The target was a peptidase S24/S26A/S26B/S26C domain-containing protein from Eubacteriales.

Target sequence: MNNKEIQLEDVIQIIKEKLNSGGTVTFTPHGTSMYPMLRNGEDVVVLKKPEGRLKYLDVALYRRSNGDFVLHRVVGFDKDGKYIFCGDNQFHKERGITDENIIGVVTAFYRKGKHYTDNSLSYRFYKSAWEYIKAPMRMLYSVHRMNKSIKIIKKR

Starting minibinder sequence: EDKIEKLIKKLEKQINKKNDKKEREKIIKKYEKQVEKAKKYFGGKPDEEQALIILYFILYVKI

Here is the predicted structure of the unmutated complex.
Amino acid sequence: MNNKEIQLEDVIQIIKEKLNSGGTVTFTPHGTSMYPMLRNGEDVVVLKKPEGRLKYLDVALYRRSNGDFVLHRVVGFDKDGKYIFCGDNQFHKERGITDENIIGVVTAFYRKGKHYTDNSLSYRFYKSAWEYIKAPMRMLYSVHRMNKSIKIIKKR
Amino acid sequence: EDKIEKLIKKLEKQINKKNDKKEREKIIKKYEKQVEKAKKYFGGKPDEEQALIILYFILYVKI
Repeated sequence: MNNKEIQLEDVIQIIKEKLNSGGTVTFTPHGTSMYPMLRNGEDVVVLKKPEGRLKYLDVALYRRSNGDFVLHRVVGFDKDGKYIFCGDNQFHKERGITDENIIGVVTAFYRKGKHYTDNSLSYRFYKSAWEYIKAPMRMLYSVHRMNKSIKIIKKR
Repeated sequence: EDKIEKLIKKLEKQINKKNDKKEREKIIKKYEKQVEKAKKYFGGKPDEEQALIILYFILYVKI
């Protein structure tokens, strides 16, 4: 009874209704998992309803089965067509995400006063270059996940 | 609109139930910073629906 004061589904439904009507949702993410695209607590993302399936390198807000909301990048697809996500500042891949989990897709963001979309040349270069660097680093990270701790990468 | 206002009030009660003044201050600072961004990029303060979404995301969305 008392645990029903805020229902996650009530607010999620409001968000989905706004997106389904062709509207946008904007917010400033807190955390570092999408650095350097997004700085912790500084930059603004614009979400829209996805137009069908997410594409490789899309950034999306999705909900895990445990109720957590996550804003990460599509870095692949498994054999069942489920999404594989990874944060730009992370190496661990999250598998098993489906279309039902997706709340919205980032169609624009504001970083240091500049507006970026998928048509922005600098962002297109960022996506290609970052994944070119990150894919080998994710493989190396997996190999070095043994008992010995190493400081794989100091933040630069 | 009445539904959104009720949800905002419920969310405010949940924030206040956290008895740590320092945590409430952090939430307020994050919200105020997002209002500042909305003025800068979108021409005005968040409306009630956007305010609800902002508060909810501060509490439940982390990256």

All structures and binding outcomes described here were computed, and none was measured.

## Design 1

The binder received p.Lys10Glu, p.Leu52Phe and p.Phe57Leu. Lys10 had grazed target Ile6, Leu52 had rested on target Val11, and Phe57 had covered target Ile15, Val25, Phe27 and Leu61. The design ranked far worse than the start, which remained the running best. No reliable pose emerged. Reshaping two hydrophobic contacts at once may have spoiled the fit.

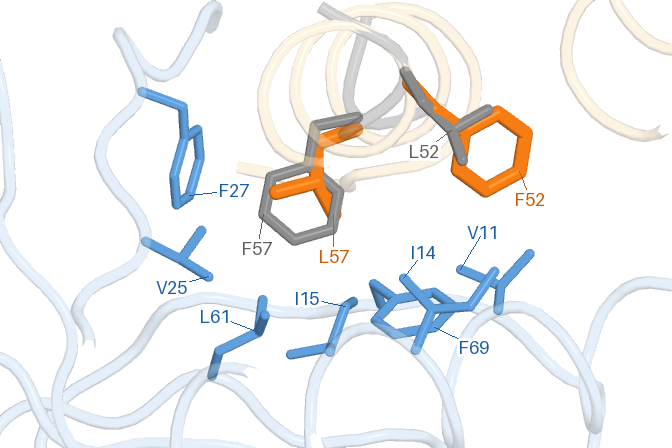
Binder p.Phe57Leu and p.Leu52Phe are shown, old side chains gray and new ones orange, with target Val11, Ile15 and Phe27 in blue. Here and below, any dashes link polar atoms that lie close in one sampled model; the discussion ignores those that don't recur across predictions.

## Design 2

Next, p.Phe57Tyr altered the same ring, while p.Ile58Val shortened a residue that had brushed target His30. Predicted binding was greatly reduced, and the binder could not be placed with confidence. A hydroxyl is costly to bury among nonpolar side chains, a plausible but unisolated cause.

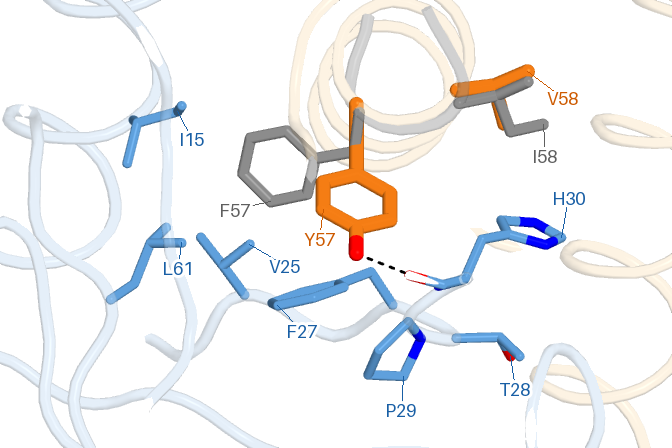
Binder p.Phe57Tyr and p.Ile58Val appear with target Phe27, His30 and Leu61.

## Design 3

Here p.Lys10Leu accompanied p.Ile63Val. Lys10 had only skimmed target Ile6, whereas the terminal Ile63 had nestled against target Pro29, Gly31, Met34 and Leu71, its backbone hydrogen-bonded to that of target Thr32. The design ranked better and became the running best. Val63 kept those contacts and added target Ser33, while Leu10 met target Gln7 and Leu8, although binder Tyr56 and Tyr60 lost Leu8. Either new side chain could have improved the packing.

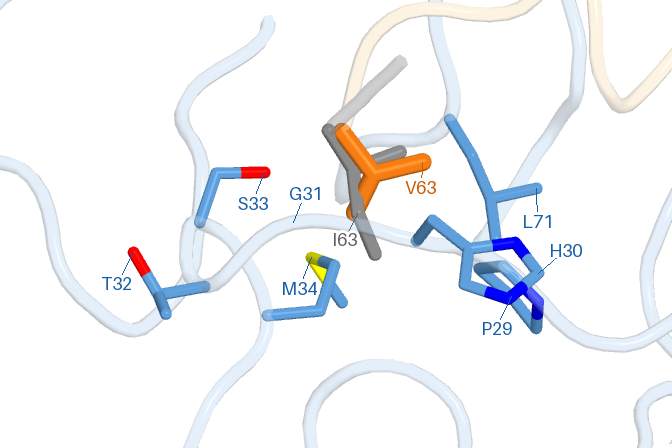
Binder p.Ile63Val sits among target Pro29, Ser33, Met34 and Leu71.

## Design 4

The lone substitution p.Gln34Lys replaced an amide that had touched target Thr28 and hydrogen-bonded to its backbone. The modelled interaction got much weaker, with no dependable pose. Lysine is longer, charged and unable to accept a hydrogen bond, so it probably suited this backbone site poorly.

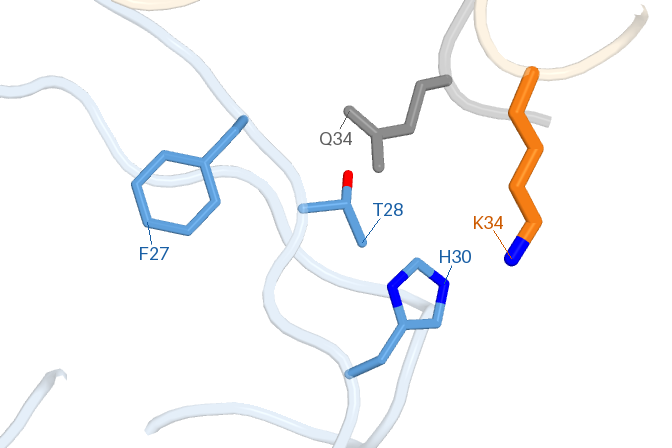
Binder p.Gln34Lys is overlaid on the earlier pose beside target Thr28 and His30.

## Design 5

Methionine entered twice, through p.Ile4Met and p.Tyr56Met. Ile4 had scarcely reached target Ile14, but Tyr56 had lain against target Val11, Ile12 and Phe69. This design was predicted to bind far worse, and its placement was uncertain. A flexible chain may have been a poor replacement for the broad ring at position 56.

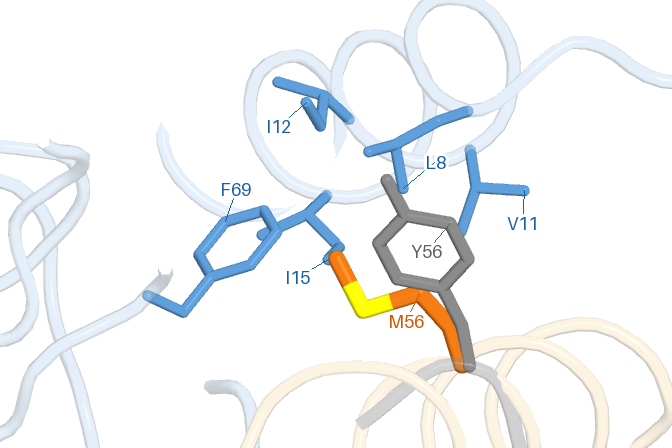
Binder p.Tyr56Met is drawn with target Val11, Ile12 and Phe69.

## Design 6

The substitutions p.Lys6Leu and p.Ile54Lys changed residues that had, respectively, leaned on target Ile6 and grazed target Thr26. Predicted binding was sharply reduced, leaving no trustworthy pose. One possibility was that Lys54 brought a charge too near the hydrophobic face of the binder's third helix.

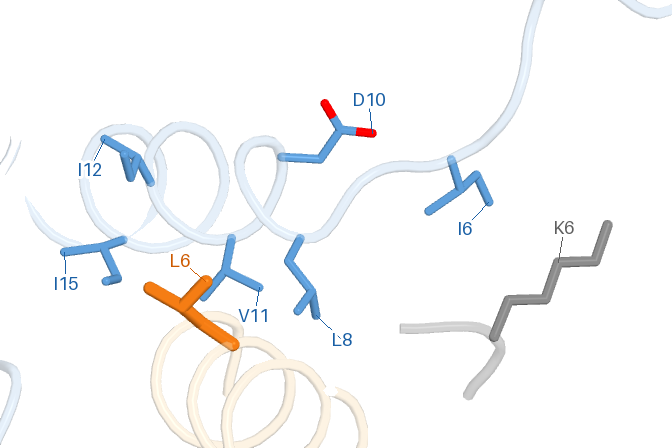
Binder p.Lys6Leu is overlaid on the earlier pose near target Ile6 and Asp10.

## Design 7

This design paired p.Leu10Met with p.Gln50Met. Leu10 had contacted target Gln7 and Leu8, while Gln50 had hardly touched target Lys18. It ranked worse. Met50 reached target Lys18 and Val25, but Met10 kept only target Gln7, and neighbouring binder residues lost target Ile6 and Leu8. Looser packing along the first helix may have outweighed the gains.

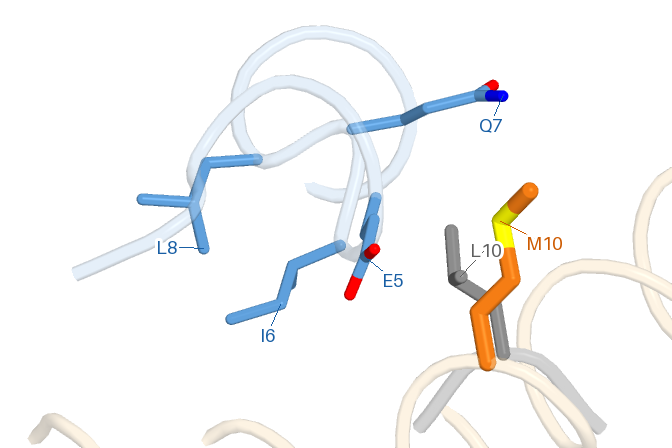
Binder p.Leu10Met appears beside target Gln7 and Leu8.

## Design 8

Both ends of the binder changed, with p.Leu7Ile and p.Val63Arg. Leu7 had met target Ile6, Asp10 and Val11, and Val63 had occupied the site around target Pro29, Met34 and Leu71. The modelled interaction became far weaker, without a credible pose. Arginine was perhaps too large and polar for that site, though the branching of Ile7 could also have mattered.

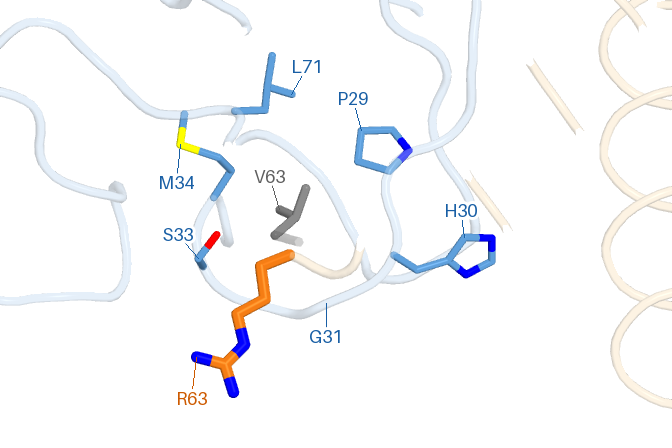
Binder p.Val63Arg is shown with target Pro29, Met34 and Leu71.

## Design 9

The first helix took p.Leu7Met, p.Leu10Trp and p.Leu11Ile. Together, these leucines had covered target Ile6, Gln7, Leu8, Asp10 and Val11. The result ranked far worse. None of the new residues held a consistent target contact, suggesting that this face of the helix no longer fitted.

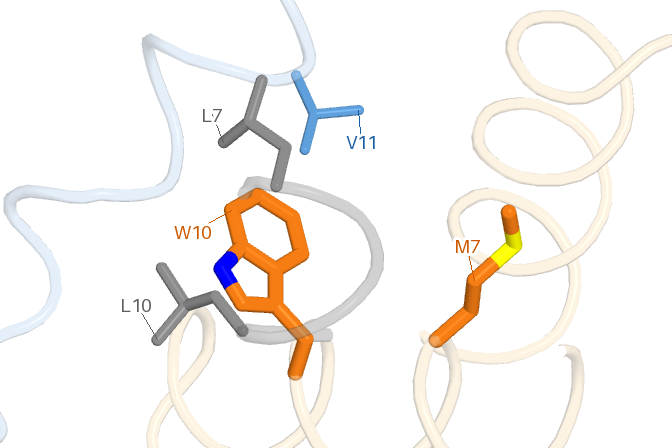
Binder p.Leu7Met and p.Leu10Trp appear with target Val11, the old binder overlaid on the new pose.

## Design 10

Here p.Leu10Met returned alongside p.Glu49Met. Leu10 had touched target Gln7 and Leu8, while Glu49 had contacted target Ile14 and formed a salt bridge with target Lys18. Predicted binding was reduced. Both methionines kept those neighbours, and Met10 added target Ile6, but neutral Met49 could not form the salt bridge, a likely contributor to the decline.

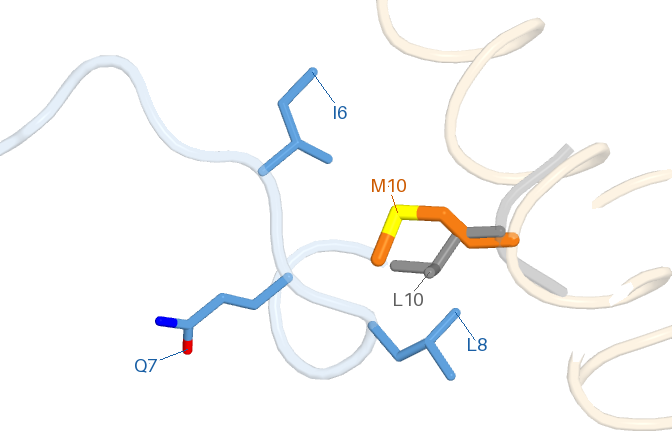
Binder p.Leu10Met is drawn beside target Ile6, Gln7 and Leu8.

## Design 11

On its own, p.Gln34Asn shortened the amide side chain that had bonded to the backbone of target Thr28. The design was predicted to bind better and became the running best. Asn34 preserved that hydrogen bond and added one to target His30, while the contacts of binder Lys33 shifted. The shorter reach apparently placed the amide more suitably against this loop.

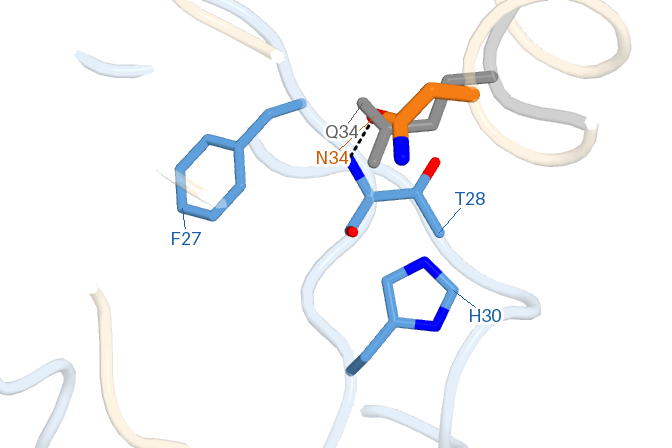
Binder p.Gln34Asn lies beside target Phe27, Thr28 and His30.

## Design 12

This design combined p.Ile27Ala, p.Lys33Arg and p.Phe57Ala. Ile27 had lacked a stable target contact, and Lys33 had touched target His30 and Gly41 and paired with target Glu42. Phe57 had spanned target Ile15, Val25, Phe27, Leu47 and Leu61. The modelled interaction got stronger, and all three were carried forward.

Arg33 kept the salt bridge and hydrogen-bonded to the backbone of target Gly41. Ala57 touched only target Phe27, but binder Gln50 gained hydrogen bonds to target Thr26. Removing the ring may have let the helix settle differently, although no substitution could be credited alone. Lost bulk at position 57 therefore seemed insufficient to explain design 1.

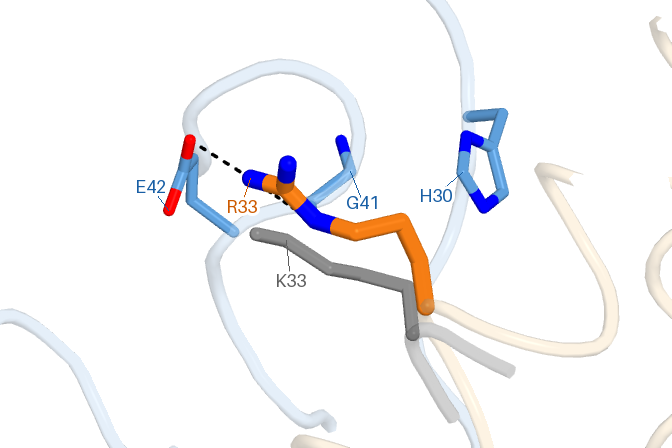
Binder p.Lys33Arg is shown with target His30, Gly41 and Glu42.

## Design 13

Next came p.Lys30Ala and p.Ile53Asn. Lys30 had contacted and hydrogen-bonded to target His30, and Ile53 had pressed against target Val25 and Phe27. Predicted binding fell steeply, and no pose was reliable. A polar amide probably suited that hydrophobic strand surface poorly, though trimming Lys30 may have contributed.

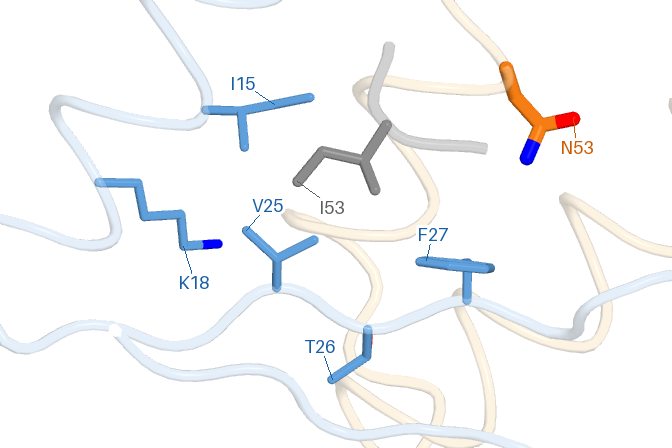
Binder p.Ile53Asn is overlaid on the earlier pose near target Val25 and Phe27.

## Design 14

The substitutions were p.Glu1Asp, p.Gln14Lys and p.Lys37Leu. Glu1 had made no lasting contact, Gln14 had brushed target Lys4 and Gln7, and Lys37 had touched target Thr28 and formed a salt bridge with target Glu42. Predicted binding was essentially unchanged, so the running best stood. Leu37 traded the bridge for packing against target Val44, while Lys14 approached the like charge of target Lys4. Gains and losses may have cancelled.

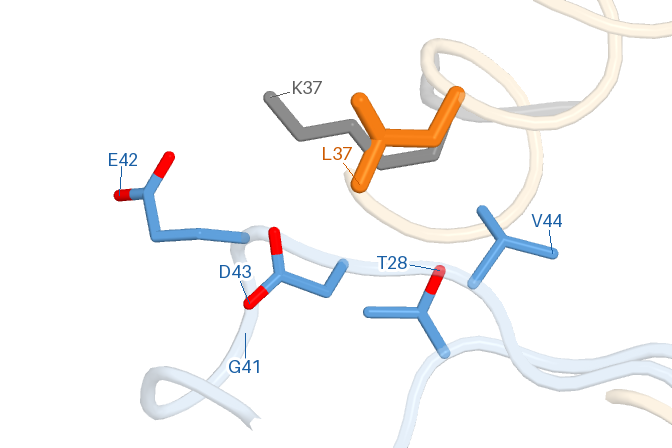
Binder p.Lys37Leu appears with target Thr28, Glu42 and Val44.

## Design 15

Here p.Leu10Val joined p.Leu52Gln and p.Tyr56Phe. Leu10 had met target Gln7, Leu52 target Val11 and Ile14, and Tyr56 target Leu8, Val11, Ile12, Ile15 and Phe69. The design ranked worse. Val10 shifted to target Glu5 and Ile6, Gln52 lost target Ile14, and Phe56 lost target Ile12. Thinner hydrophobic coverage of the target helix was a plausible cause.

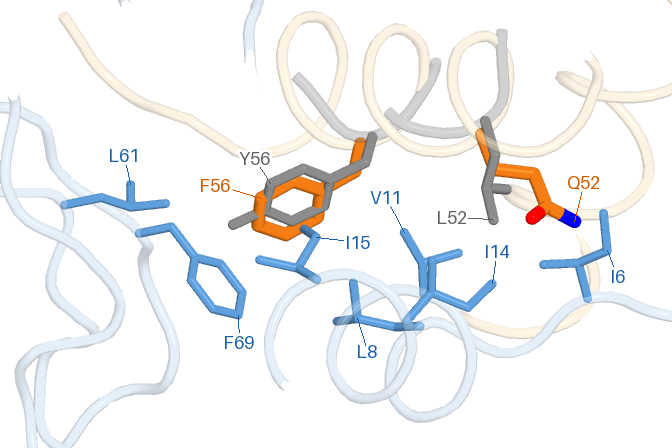
Binder p.Tyr56Phe and p.Leu52Gln are drawn with target Val11, Ile14, Ile15 and Phe69.

## Design 16

Aromatic rings arrived through p.Leu10Tyr and p.Ile54Phe. Leu10 had rested on target Gln7, while Ile54 had lacked a regular target partner. Predicted binding was improved, making this the running best. Tyr10 lay against target Lys4 and Gln7 and hydrogen-bonded to the Lys4 backbone, while Phe54 reached target Phe27. Both the polar anchor and the aromatic packing could have helped.

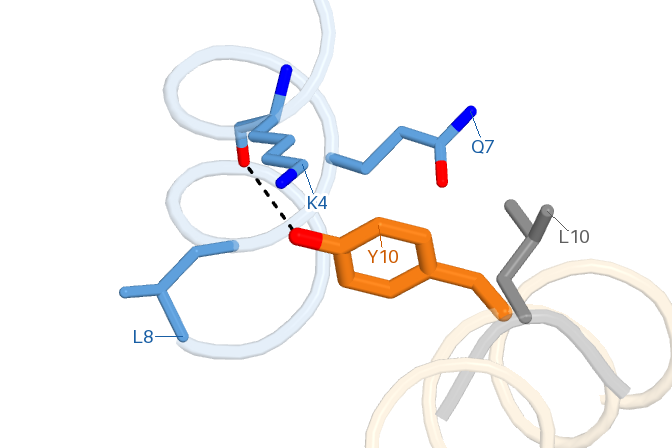
Binder p.Leu10Tyr sits near target Lys4, Gln7 and Leu8.

## Design 17

Two tyrosines were replaced, by p.Tyr10Leu and p.Tyr56Phe. Tyr10 had engaged target Lys4 and Gln7, and Tyr56 target Val11, Ile12, Ile15 and Phe69. The modelled interaction got weaker. Leu10 merely skimmed target Glu5 and Ile6, and Phe56 exchanged target Ile12 for Leu8. Losing the hydrogen bond at position 10 probably mattered, although Phe56 had also featured in the decline of design 15.

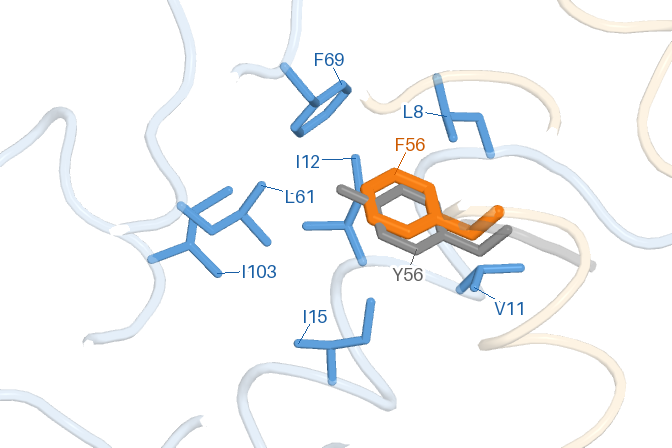
Binder p.Tyr56Phe is shown among target Leu8, Val11, Ile12 and Phe69.

## Design 18

The substitutions p.Lys21Glu and p.Ala51Leu altered residues with no persistent target contact. The design was predicted to bind far worse and had no dependable pose. The contacts did not explain this, though the larger leucine might have disturbed the binder's own packing.

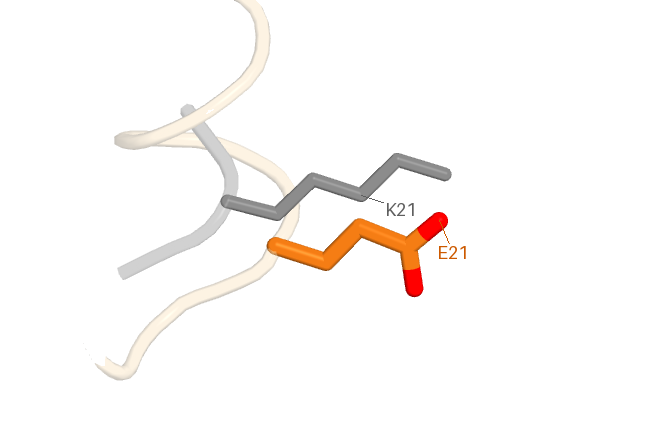
Binder p.Lys21Glu is overlaid on the earlier pose, with no target residue close enough to draw.

## Design 19

Here p.Gln14Lys and p.Lys37Leu recurred with p.Asn19Asp. Gln14 had grazed target Lys4, Lys37 had touched target Thr28 and paired with target Glu42, and Asn19 had held no steady contact. The design ranked about level with the running best and was not kept. Leu37 again exchanged its salt bridge for target Val44, Lys14 neared target Lys4, and Asp19 found no partner. Binder Lys62 gained a salt bridge with target Asp68, and the changes seemingly balanced out.

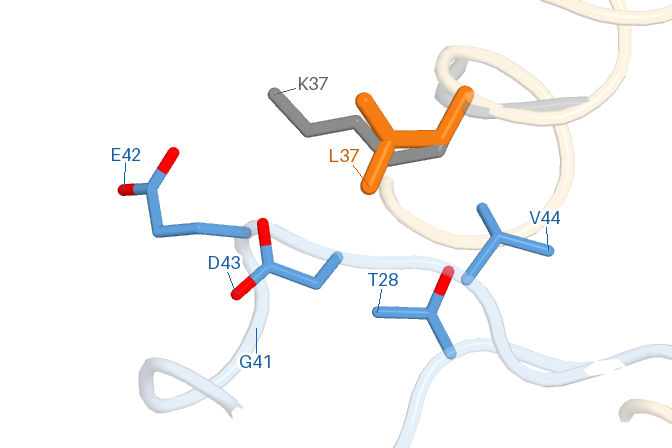
Binder p.Lys37Leu is drawn beside target Thr28, Glu42 and Val44.

## What the predictions favored

Design 16 was the overall best and was predicted to bind far better than the start. Relative to that sequence, it carried p.Lys10Tyr, p.Ile27Ala, p.Lys33Arg, p.Gln34Asn, p.Ile54Phe, p.Phe57Ala and p.Ile63Val.

Final sequence: EDKIEKLIKYLEKQINKKNDKKEREKAIKKYERNVEKAKKYFGGKPDEEQALIFLYAILYVKV

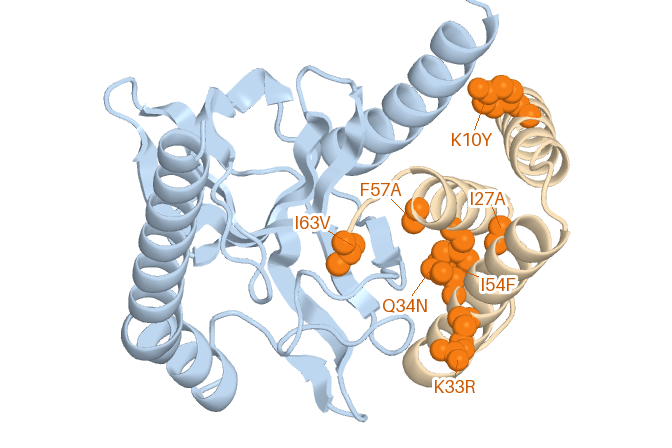
The final complex shows the target in pale blue and the binder in pale orange, with side chains that differ from the start as orange spheres.

The predictions favored hydrophobic coverage of the target helix around Val11, supplied by binder Leu7, Leu11, Leu52, Tyr56 and Tyr60, with Tyr10 adding a hydrogen bond at its edge. Target Phe27 was covered by binder Ile53, Phe54, Ala57 and Val61, so position 57 needed no large ring. Binder Tyr41 and Phe42 lay against target Val44 and Tyr110, but were never varied.

At the polar sites, the favored binder residues were a short amide at 34 for the backbone of target Thr28, Arg33 for target Gly41 and Glu42, Glu49 for target Lys18, and Gln50 for target Thr26. A compact nonpolar residue suited position 63, while position 37 tolerated lysine or leucine.

The predictions disfavored lysine at binder position 34. Less certainly, because these came with other substitutions, they also argued against positive charge at 54 or 63, polar residues at 52 or 53, leucine or tyrosine at 57, added bulk at 51, and replacing Glu49 or Tyr56.